# Nanobody mutations against an ArsR-type domain

The target was an HTH arsR-type domain-containing protein from Tepidibacillus.

Target sequence: MNEIEKQAEILKILGDKTRLTIFSLLKVRELCVCELTDLLDVSQPAISQHLRKLKLLNLVKERKVGQWVHYSIRKPNEDELLLKSIIDHLPDMTSMIMILDQGKSCNFSEAKK

Starting nanobody, numbered sequentially along the chain: QVQLVESGGGLVRPGGSLRLSCAASGSRSSFGPMGWYRQAPGKQRELVARILRRPSTYYADSVKGRFTISRDNAKNAVYLQMNSLKPEDTAVYYCNAGHILDGGGQYWGQGTQVTVSS

A model of the two together, with the target as the first chain:
């Protein structure tokens, strides 16, 4: 994929309101699908599809911990200036994540997979 | 503008019950996290109970077994059933809710007084 095609695809994929919101949440810390469904009025299958689209463009990475998959933003390379600028201008979701963390939001026994 | 309005506070004897309600206006979409905080005179505001959309609940240790949080997503409402009330529960109770589509914004109500006294 040439540079124009790469940048166009990044903008197209991040141009979705729900997907950009997920991306903004992942900037704060890594999250599971269960945690995202706790925050968003979006079905778990739809969240999984959003995450798959982000992963296919290498915008997020997966980390398997036991039976759980955690998602986080992949750190941009020094020459990925568009992606760095997008990440730097994402809204600050820290307070929303702190609410999630205060009460141990997910029972992973039910939300796995 | 989103506004949270609490109701159901009042004066009750020890061992009594109250049900707090909080409803939102001005928003078409459901909140993510919703909860109740309280602040007694001279103390810091503390989390009492929280509820998420896939119901995962949290309760402060001081209220476990006595208080029950619930939500009605269709009404953008959250409730706190408070049983076996003690004088230590006397505080102003605040509703809190997070609206993810506002960039993670949080909203607070103005509070409702709960007084547990003989």
């Amino acid at each position: 994929m040439n540079e124009i095609e790469k940048q166009a695809e990044i903008l197209k994929i991040l141009g979705d309101k729900t997907r950009l919101t997920i991306f903004s949440l992942l900037k704060v810390r890594e999250l599971c699908v269960c945690e995202l469904t706790d925050l968003l009025d979006v079905s778990q299958p739809a969240i999984s599809q959003h995450l798959r689209k982000l992963k296919l463009l290498n915008l997020v990475k997966e980390r398997k911990v036991g039976q759980w998959v955690h998602y986080s933003i992949r750190k941009p390379n020094e020459d990925e200036l568009l992606l760095k600028s997008i990440i730097d201008h994402l809204p600050d979701m820290t307070s929303m994540i702190m609410i999630l963390d205060q009460g141990k939001s997910c029972n992973f026994s039910e939300a796995k997979k | 503008q989103v506004q949270l309005v609490e109701s159901g506070g009042g004066l009750v004897r020890p061992g009594g019950s109250l049900r707090l309600s909080c409803a939102a206006s001005g928003s078409r979409s459901s909140f993510g996290p919703m909860g109740w905080y309280r602040q007694a005179p001279g103390k810091q505001r503390e989390l009492v109970a929280r509820i998420l959309r896939r119901p995962s609940t949290y309760y402060a240790d001081s209220v476990k077994g006595r208080f029950t949080i619930s939500r009605d997503n269709a009404k953008n409402a959250v409730y706190l059933q408070m049983n076996s009330l003690k004088p230590e529960d006397t505080a102003v109770y605040y509703c809190n809710a997070g609206h993810i589509l506002d960039g993670g914004g949080q909203y607070w109500g103005q509070g409702t007084q709960v007084t547990v006294s003989s």

The structures and the effect of every mutation were inferred by computation rather than measured.

## CDR2 arginines and the CDR3 loop

Round 1 tested Arg53Ala/Arg54Ile in CDR2, where Arg53 formed a salt bridge with target Asp41 and Arg54 rested against target Thr37. In the presence of both mutations, predicted binding appeared diminished. No reliable binding pose emerged. Losing positive charge beside an acidic patch may have been responsible, although the two effects were not separated.

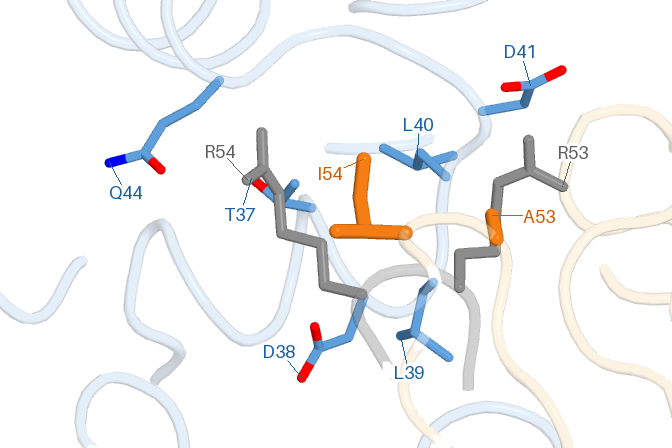
Arg53Ala/Arg54Ile near target Thr37, Asp38 and Asp41, with old side chains gray, new ones orange and target residues blue. Each close-up shows one of several predicted models, with close polar atoms joined by dashes; the text counts only contacts that most of the models share.

Round 2 introduced Gly103Leu at a CDR3 glycine that grazed target Pro91, Asp92 and Met93. For this variant, binding was predicted to deteriorate. The nanobody's placement became uncertain, perhaps because the loop needed glycine's small size or backbone freedom.

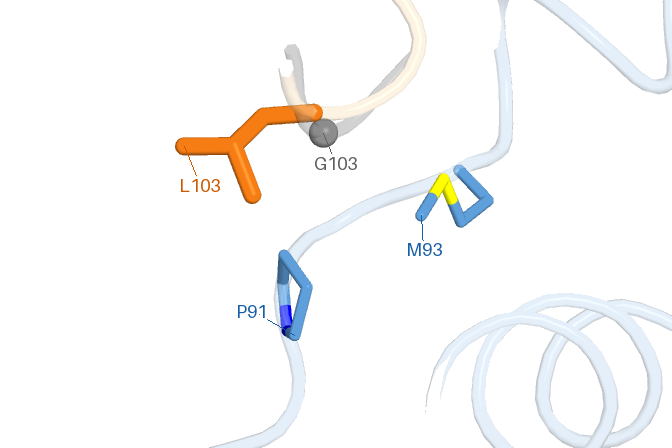
Gly103Leu beside target Pro91 and Met93.

Round 3 made Asn96Lys at the base of CDR3, where asparagine lightly touched target Ile99. Carrying it, the modelled complex appeared about as stable as the baseline, still the starting design. Lysine found no lasting partner, suggesting a minor position, and was not kept.

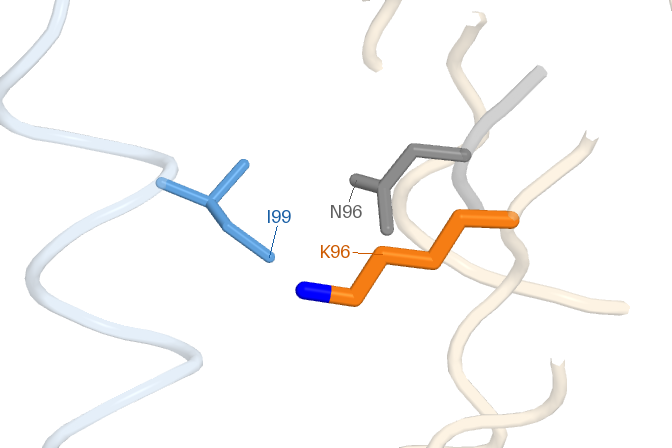
Asn96Lys beside target Ile99.

## Around the edges of the CDR loops

Round 4 paired Tyr58Ile/Gly98Glu. In CDR2, Tyr58 lay against target Gly103, while Gly98 in CDR3 skimmed target Met96. The pair was annotated as reducing predicted affinity. No dependable pose remained; either losing the flat ring or placing a charge near methionine could have contributed.

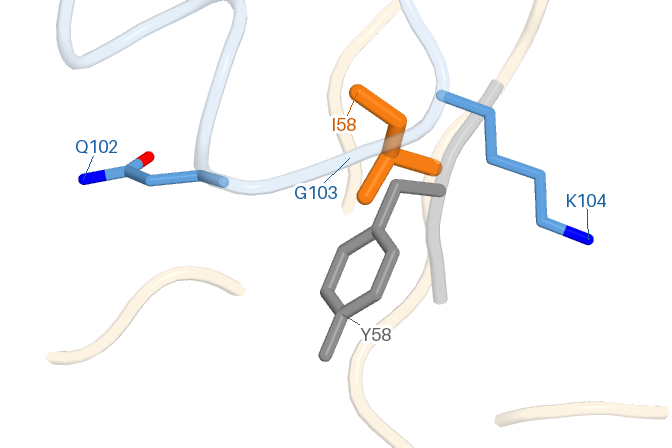
Tyr58Ile near target Gln102, Gly103 and Lys104.

Round 5 combined Gly32Asn/Gln106Glu. Gly32 in CDR1 brushed target Leu39, and Gln106 in CDR3 leaned on target Ile99. Predicted binding held steady versus the baseline, which was retained. Asn32 hydrogen-bonded to the backbone of target Leu39, while Glu106 only grazed target Ser95 and Met96. Binder Asp102 gained a salt bridge to target Lys17, but binder Tyr37 and Arg50 lost hydrogen bonds, so gains and losses may have cancelled.

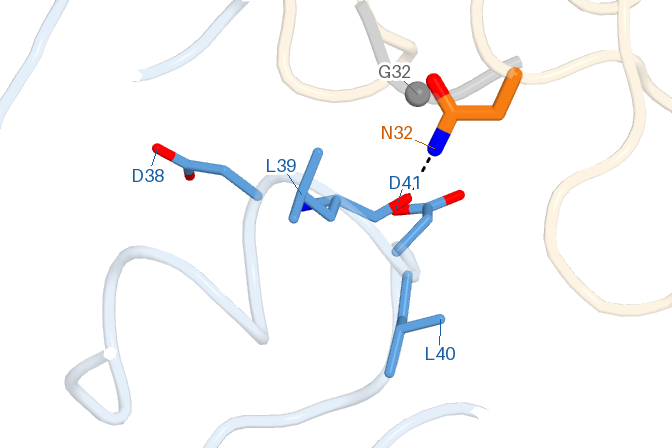
Gly32Asn alongside target Asp38 through Asp41.

Round 6 tested Arg54Asn, replacing the CDR2 arginine that contacted target Thr37. With this mutation present, computed binding appeared weaker. The pose was unresolved even with binder Arg53 intact, suggesting that Arg54's length or charge mattered in its own right.

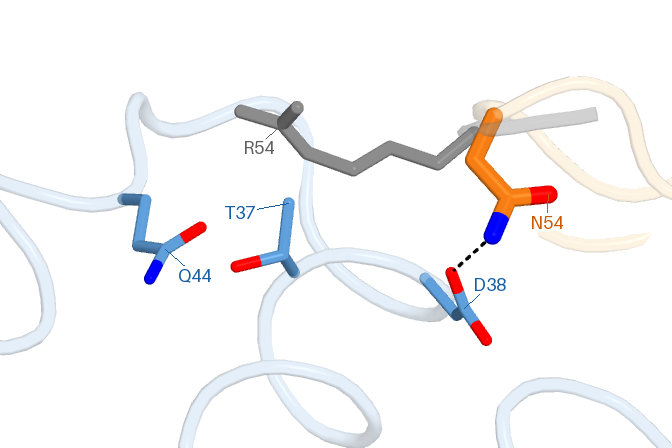
Arg54Asn near target Thr37, Asp38 and Gln44.

Round 7 placed Gly32Tyr at the CDR1 glycine bordering target Leu39. For this variant, binding was expected to persist essentially unchanged. The ring made no consistent target contact, which probably explained its neutrality, and it was not carried forward.

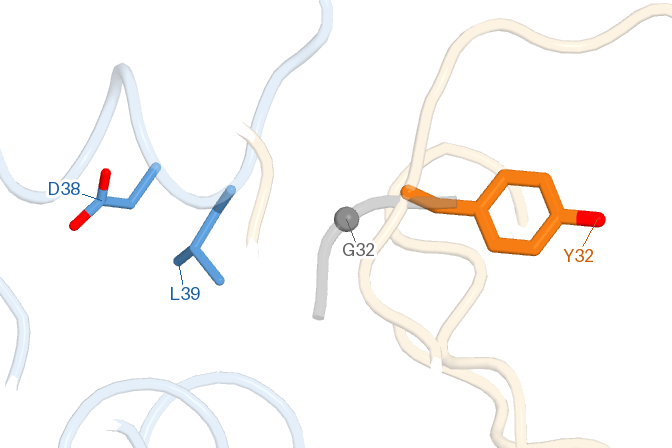
Gly32Tyr beside target Asp38 and Leu39.

## The CDR2 strands and turn

Round 8 tried Tyr58Pro, removing the ring that lay on target Gly103. With proline there, the predicted complex appeared less stable than the baseline. It lacked a well-defined pose. Besides offering less surface, proline may have distorted the binder's strand.

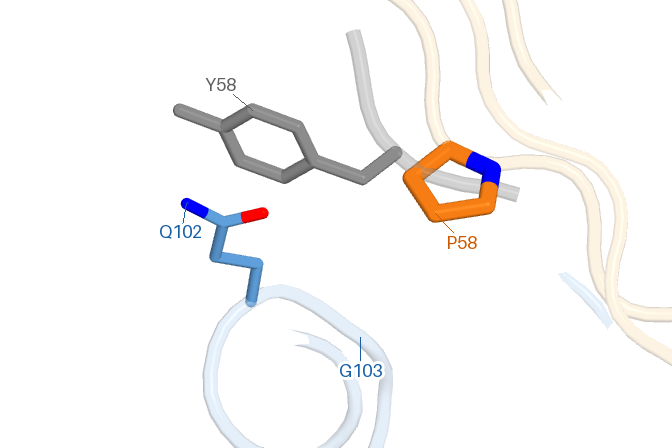
Tyr58Pro beside target Gln102 and Gly103.

Round 9 introduced Arg50Leu at the start of CDR2, where arginine packed against target Ile99 and hydrogen-bonded to its backbone. The mutation was predicted to be affinity-enhancing and entered the baseline. Leucine kept the packing without the hydrogen bond, and a compact hydrocarbon plausibly suited isoleucine better than a charged group did. Elsewhere, binder Ser30 gained a hydrogen bond to target Asp41, and binder Arg53 and Leu101 met target Asp38 and Leu40, respectively. Those additions had also appeared in neutral rounds, so they were unlikely to explain the gain alone.

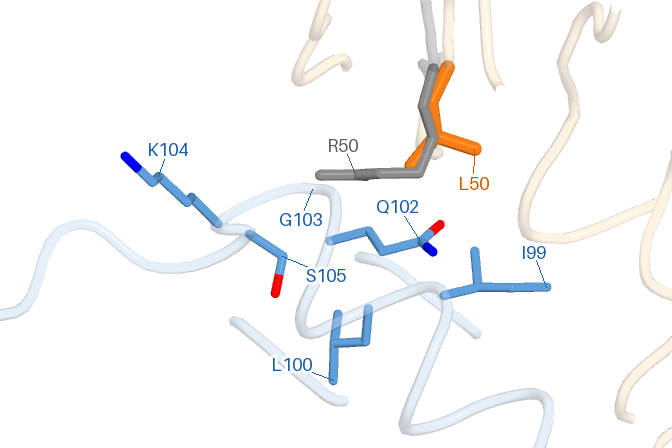
Arg50Leu near target Ile99, Leu100 and Gln102.

Round 10 made Leu52Ser/Arg54Tyr in CDR2. Leu52 sat against target Asp38, while Arg54 touched target Thr37 and now formed a salt bridge with that same aspartate. Predicted binding deteriorated sharply versus the baseline. No trustworthy pose was found, possibly because packing and charge pairing were removed together.

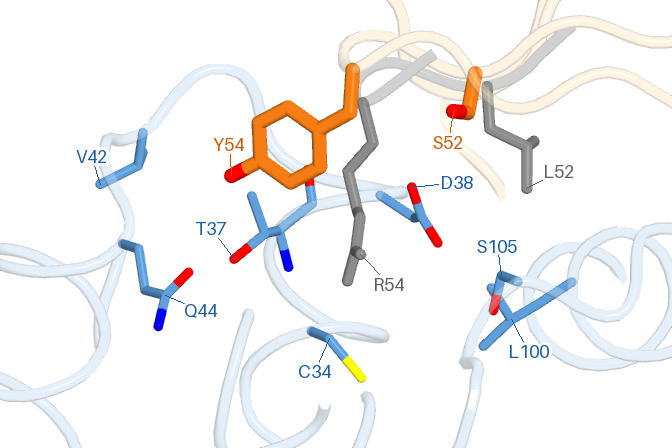
Leu52Ser/Arg54Tyr laid onto the earlier pose, near target Cys34, Thr37 and Asp38.

## CDR1 and CDR3 at the hydrophobic patch

Round 11 tested Pro33Asp/Ile100Phe. Pro33 in CDR1 nestled among target Leu39, Met96 and Ile99, and Ile100 in CDR3 among target Leu25, Leu40 and Met96. In the presence of this pair, modelled binding appeared greatly diminished. The nanobody could not be placed with confidence. A carboxylate on a nonpolar surface, an oversized ring, or both may have been the cause.

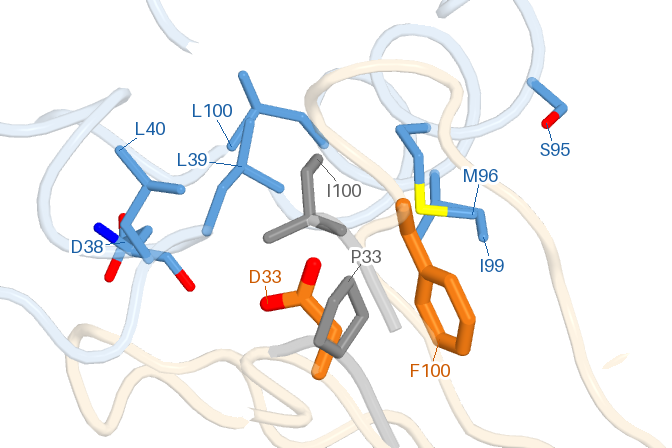
Pro33Asp/Ile100Phe laid onto the earlier pose, near target Leu39, Leu40, Met96 and Ile99.

Round 12 used Ile100Val to shorten the CDR3 side chain contacting target Leu25, Leu40 and Met96. For this variant, binding was predicted to improve, and it became the baseline. Valine retained those partners and added target Leu39, while binder Ser30 settled against target Asp41. Being one carbon smaller may have let it seat more snugly while staying branched and hydrophobic.

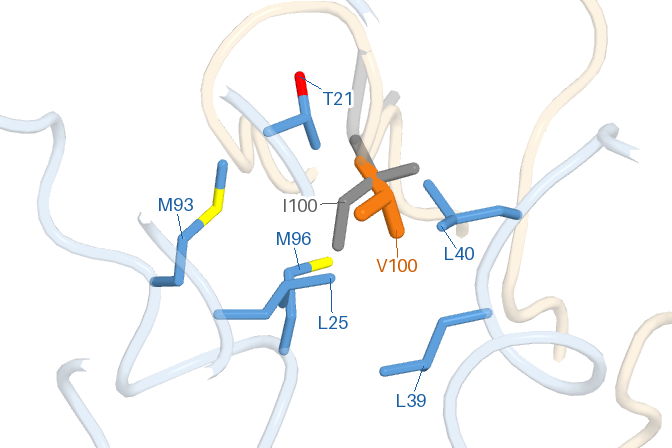
Ile100Val among target Leu25, Leu39, Leu40 and Met96.

Round 13 applied Gly32Asn alone, at the CDR1 glycine that still brushed target Leu39. Carrying it, the computed complex appeared less stable than the baseline. Asparagine hydrogen-bonded to the backbones of target Asp38 and Leu39, but binder Arg53 lost its backbone bond to that aspartate. Binder Ser30 and Pro33 also lost packing against target Asp41 and Met96, respectively. The new bonds apparently cost more than they supplied; round 5 had differed in both baseline and accompanying mutation.

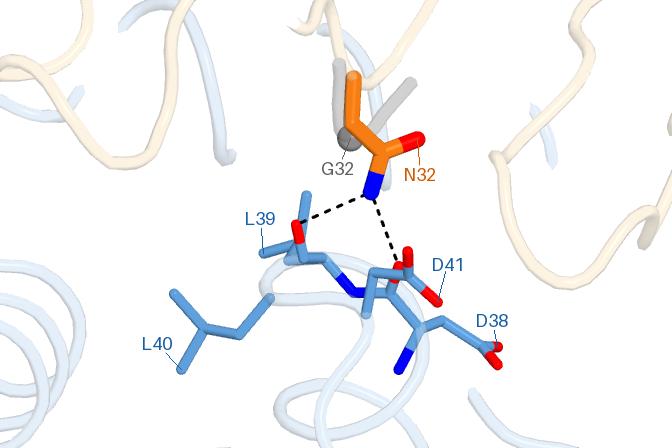
Gly32Asn near target Asp38, Leu39 and Asp41.

Round 14 tried Pro33Ile at the CDR1 proline touching target Leu39, Met96 and Ile99. The prediction marked it as strongly affinity-reducing. Isoleucine kept those partners and reached target Leu100, but binder Ser30 lost its packing against target Asp41, and binder Ser56 its hydrogen bond to target Asp38. The contacts hardly explained so large a drop; proline's rigid ring may have shaped the loop.

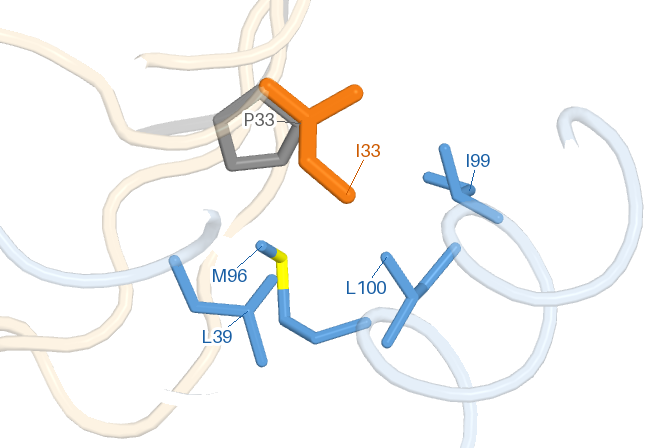
Pro33Ile among target Leu39, Met96, Ile99 and Leu100.

Round 15 made Leu101Ala in CDR3, where leucine lay across target Thr18, Thr21 and Leu40. Computed binding stayed level with the baseline. Alanine merely skimmed target Lys17 and Thr21, implying that leucine's packing contributed little. The mutation was not adopted.

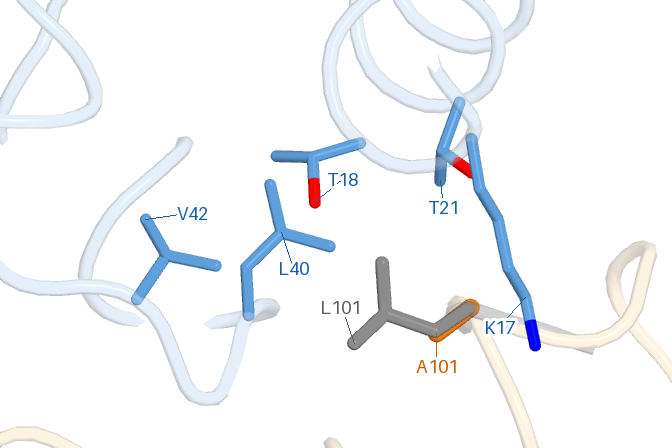
Leu101Ala near target Lys17, Thr18, Thr21 and Leu40.

Round 16 tested Leu101Val on the same leucine spanning target Thr18, Thr21 and Leu40. With valine present, predicted binding appeared unaffected. It made only glancing contact with target Lys17, Thr21 and Leu40, again suggesting a tolerant position. The baseline kept leucine.

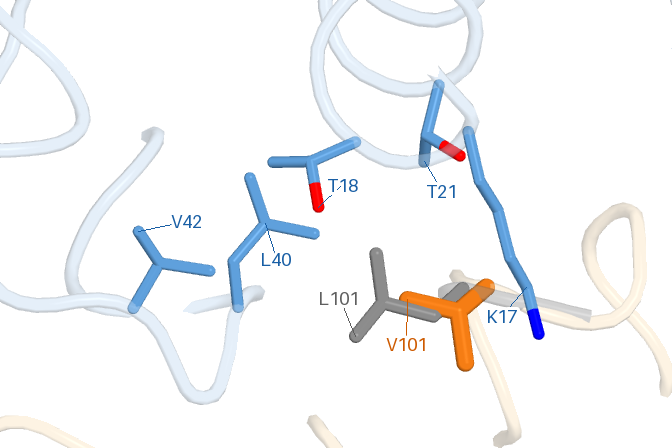
Leu101Val near target Lys17, Thr21 and Leu40.

## Facing the target's C-terminal region

Round 17 combined Tyr58Trp/Gly105Ala. Tyr58 in CDR2 by then contacted target Gly103, Lys104 and Asn107, and Gly105 in CDR3 grazed target Met96. For this variant, binding was expected to improve, and both mutations were kept. The pose shifted, with Trp58 resting on target Gln102 and Ala105 making no persistent contact. Binder Leu50 and Leu52 reached target Gln102 and Leu100, respectively, and the backbone of binder Arg53 gained a hydrogen bond to target Asp38. Binder Arg54 lost its salt bridge, and binder Gln106 left target Ile99. The larger ring may have encouraged this arrangement, but neither mutation was tested alone.

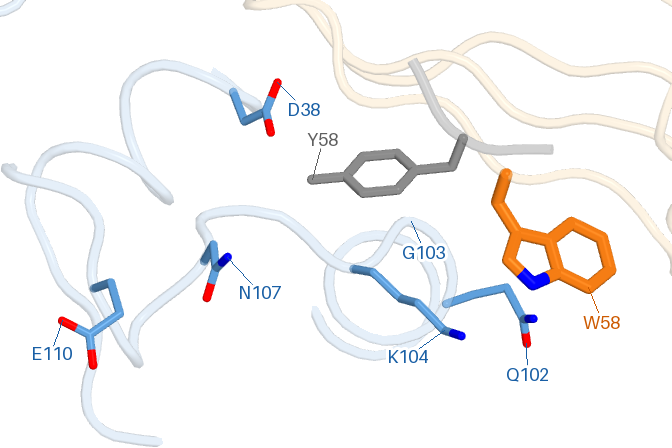
Tyr58Trp near target Gln102, Gly103, Lys104 and Asn107.

## The whole interface

The best design carried Arg50Leu/Tyr58Trp/Ile100Val/Gly105Ala. Its interface was confidently modelled, and its predicted binding was far better than the starting nanobody's.

Final sequence: QVQLVESGGGLVRPGGSLRLSCAASGSRSSFGPMGWYRQAPGKQRELVALILRRPSTWYADSVKGRFTISRDNAKNAVYLQMNSLKPEDTAVYYCNAGHVLDGGAQYWGQGTQVTVSS

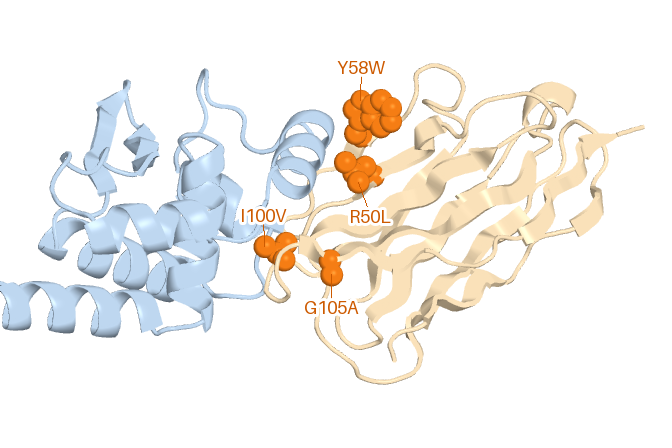
The final complex, with the target pale blue, the binder pale orange and the mutated side chains as orange spheres.

Against the target's hydrophobic surface of Leu25, Leu39, Leu40, Met96 and Ile99, the predictions favored compact nonpolar binder residues: proline at 33, leucine at 50 and valine at 100. Beside target Thr37, Asp38 and Asp41, they favored keeping binder Leu52, Arg53 and Arg54, supported by hydrogen bonds from Ser30 and Ser56. Binder position 58 did best with an aromatic ring, particularly tryptophan accompanied by Ala105, while position 101 tolerated smaller side chains.

The predictions argued against stripping the binder's arginines at 53 and 54, replacing its Pro33, or putting proline at 58 or leucine at 103. Extra contacts from binder positions 32 and 33 brought no predicted benefit when existing ones were lost in exchange.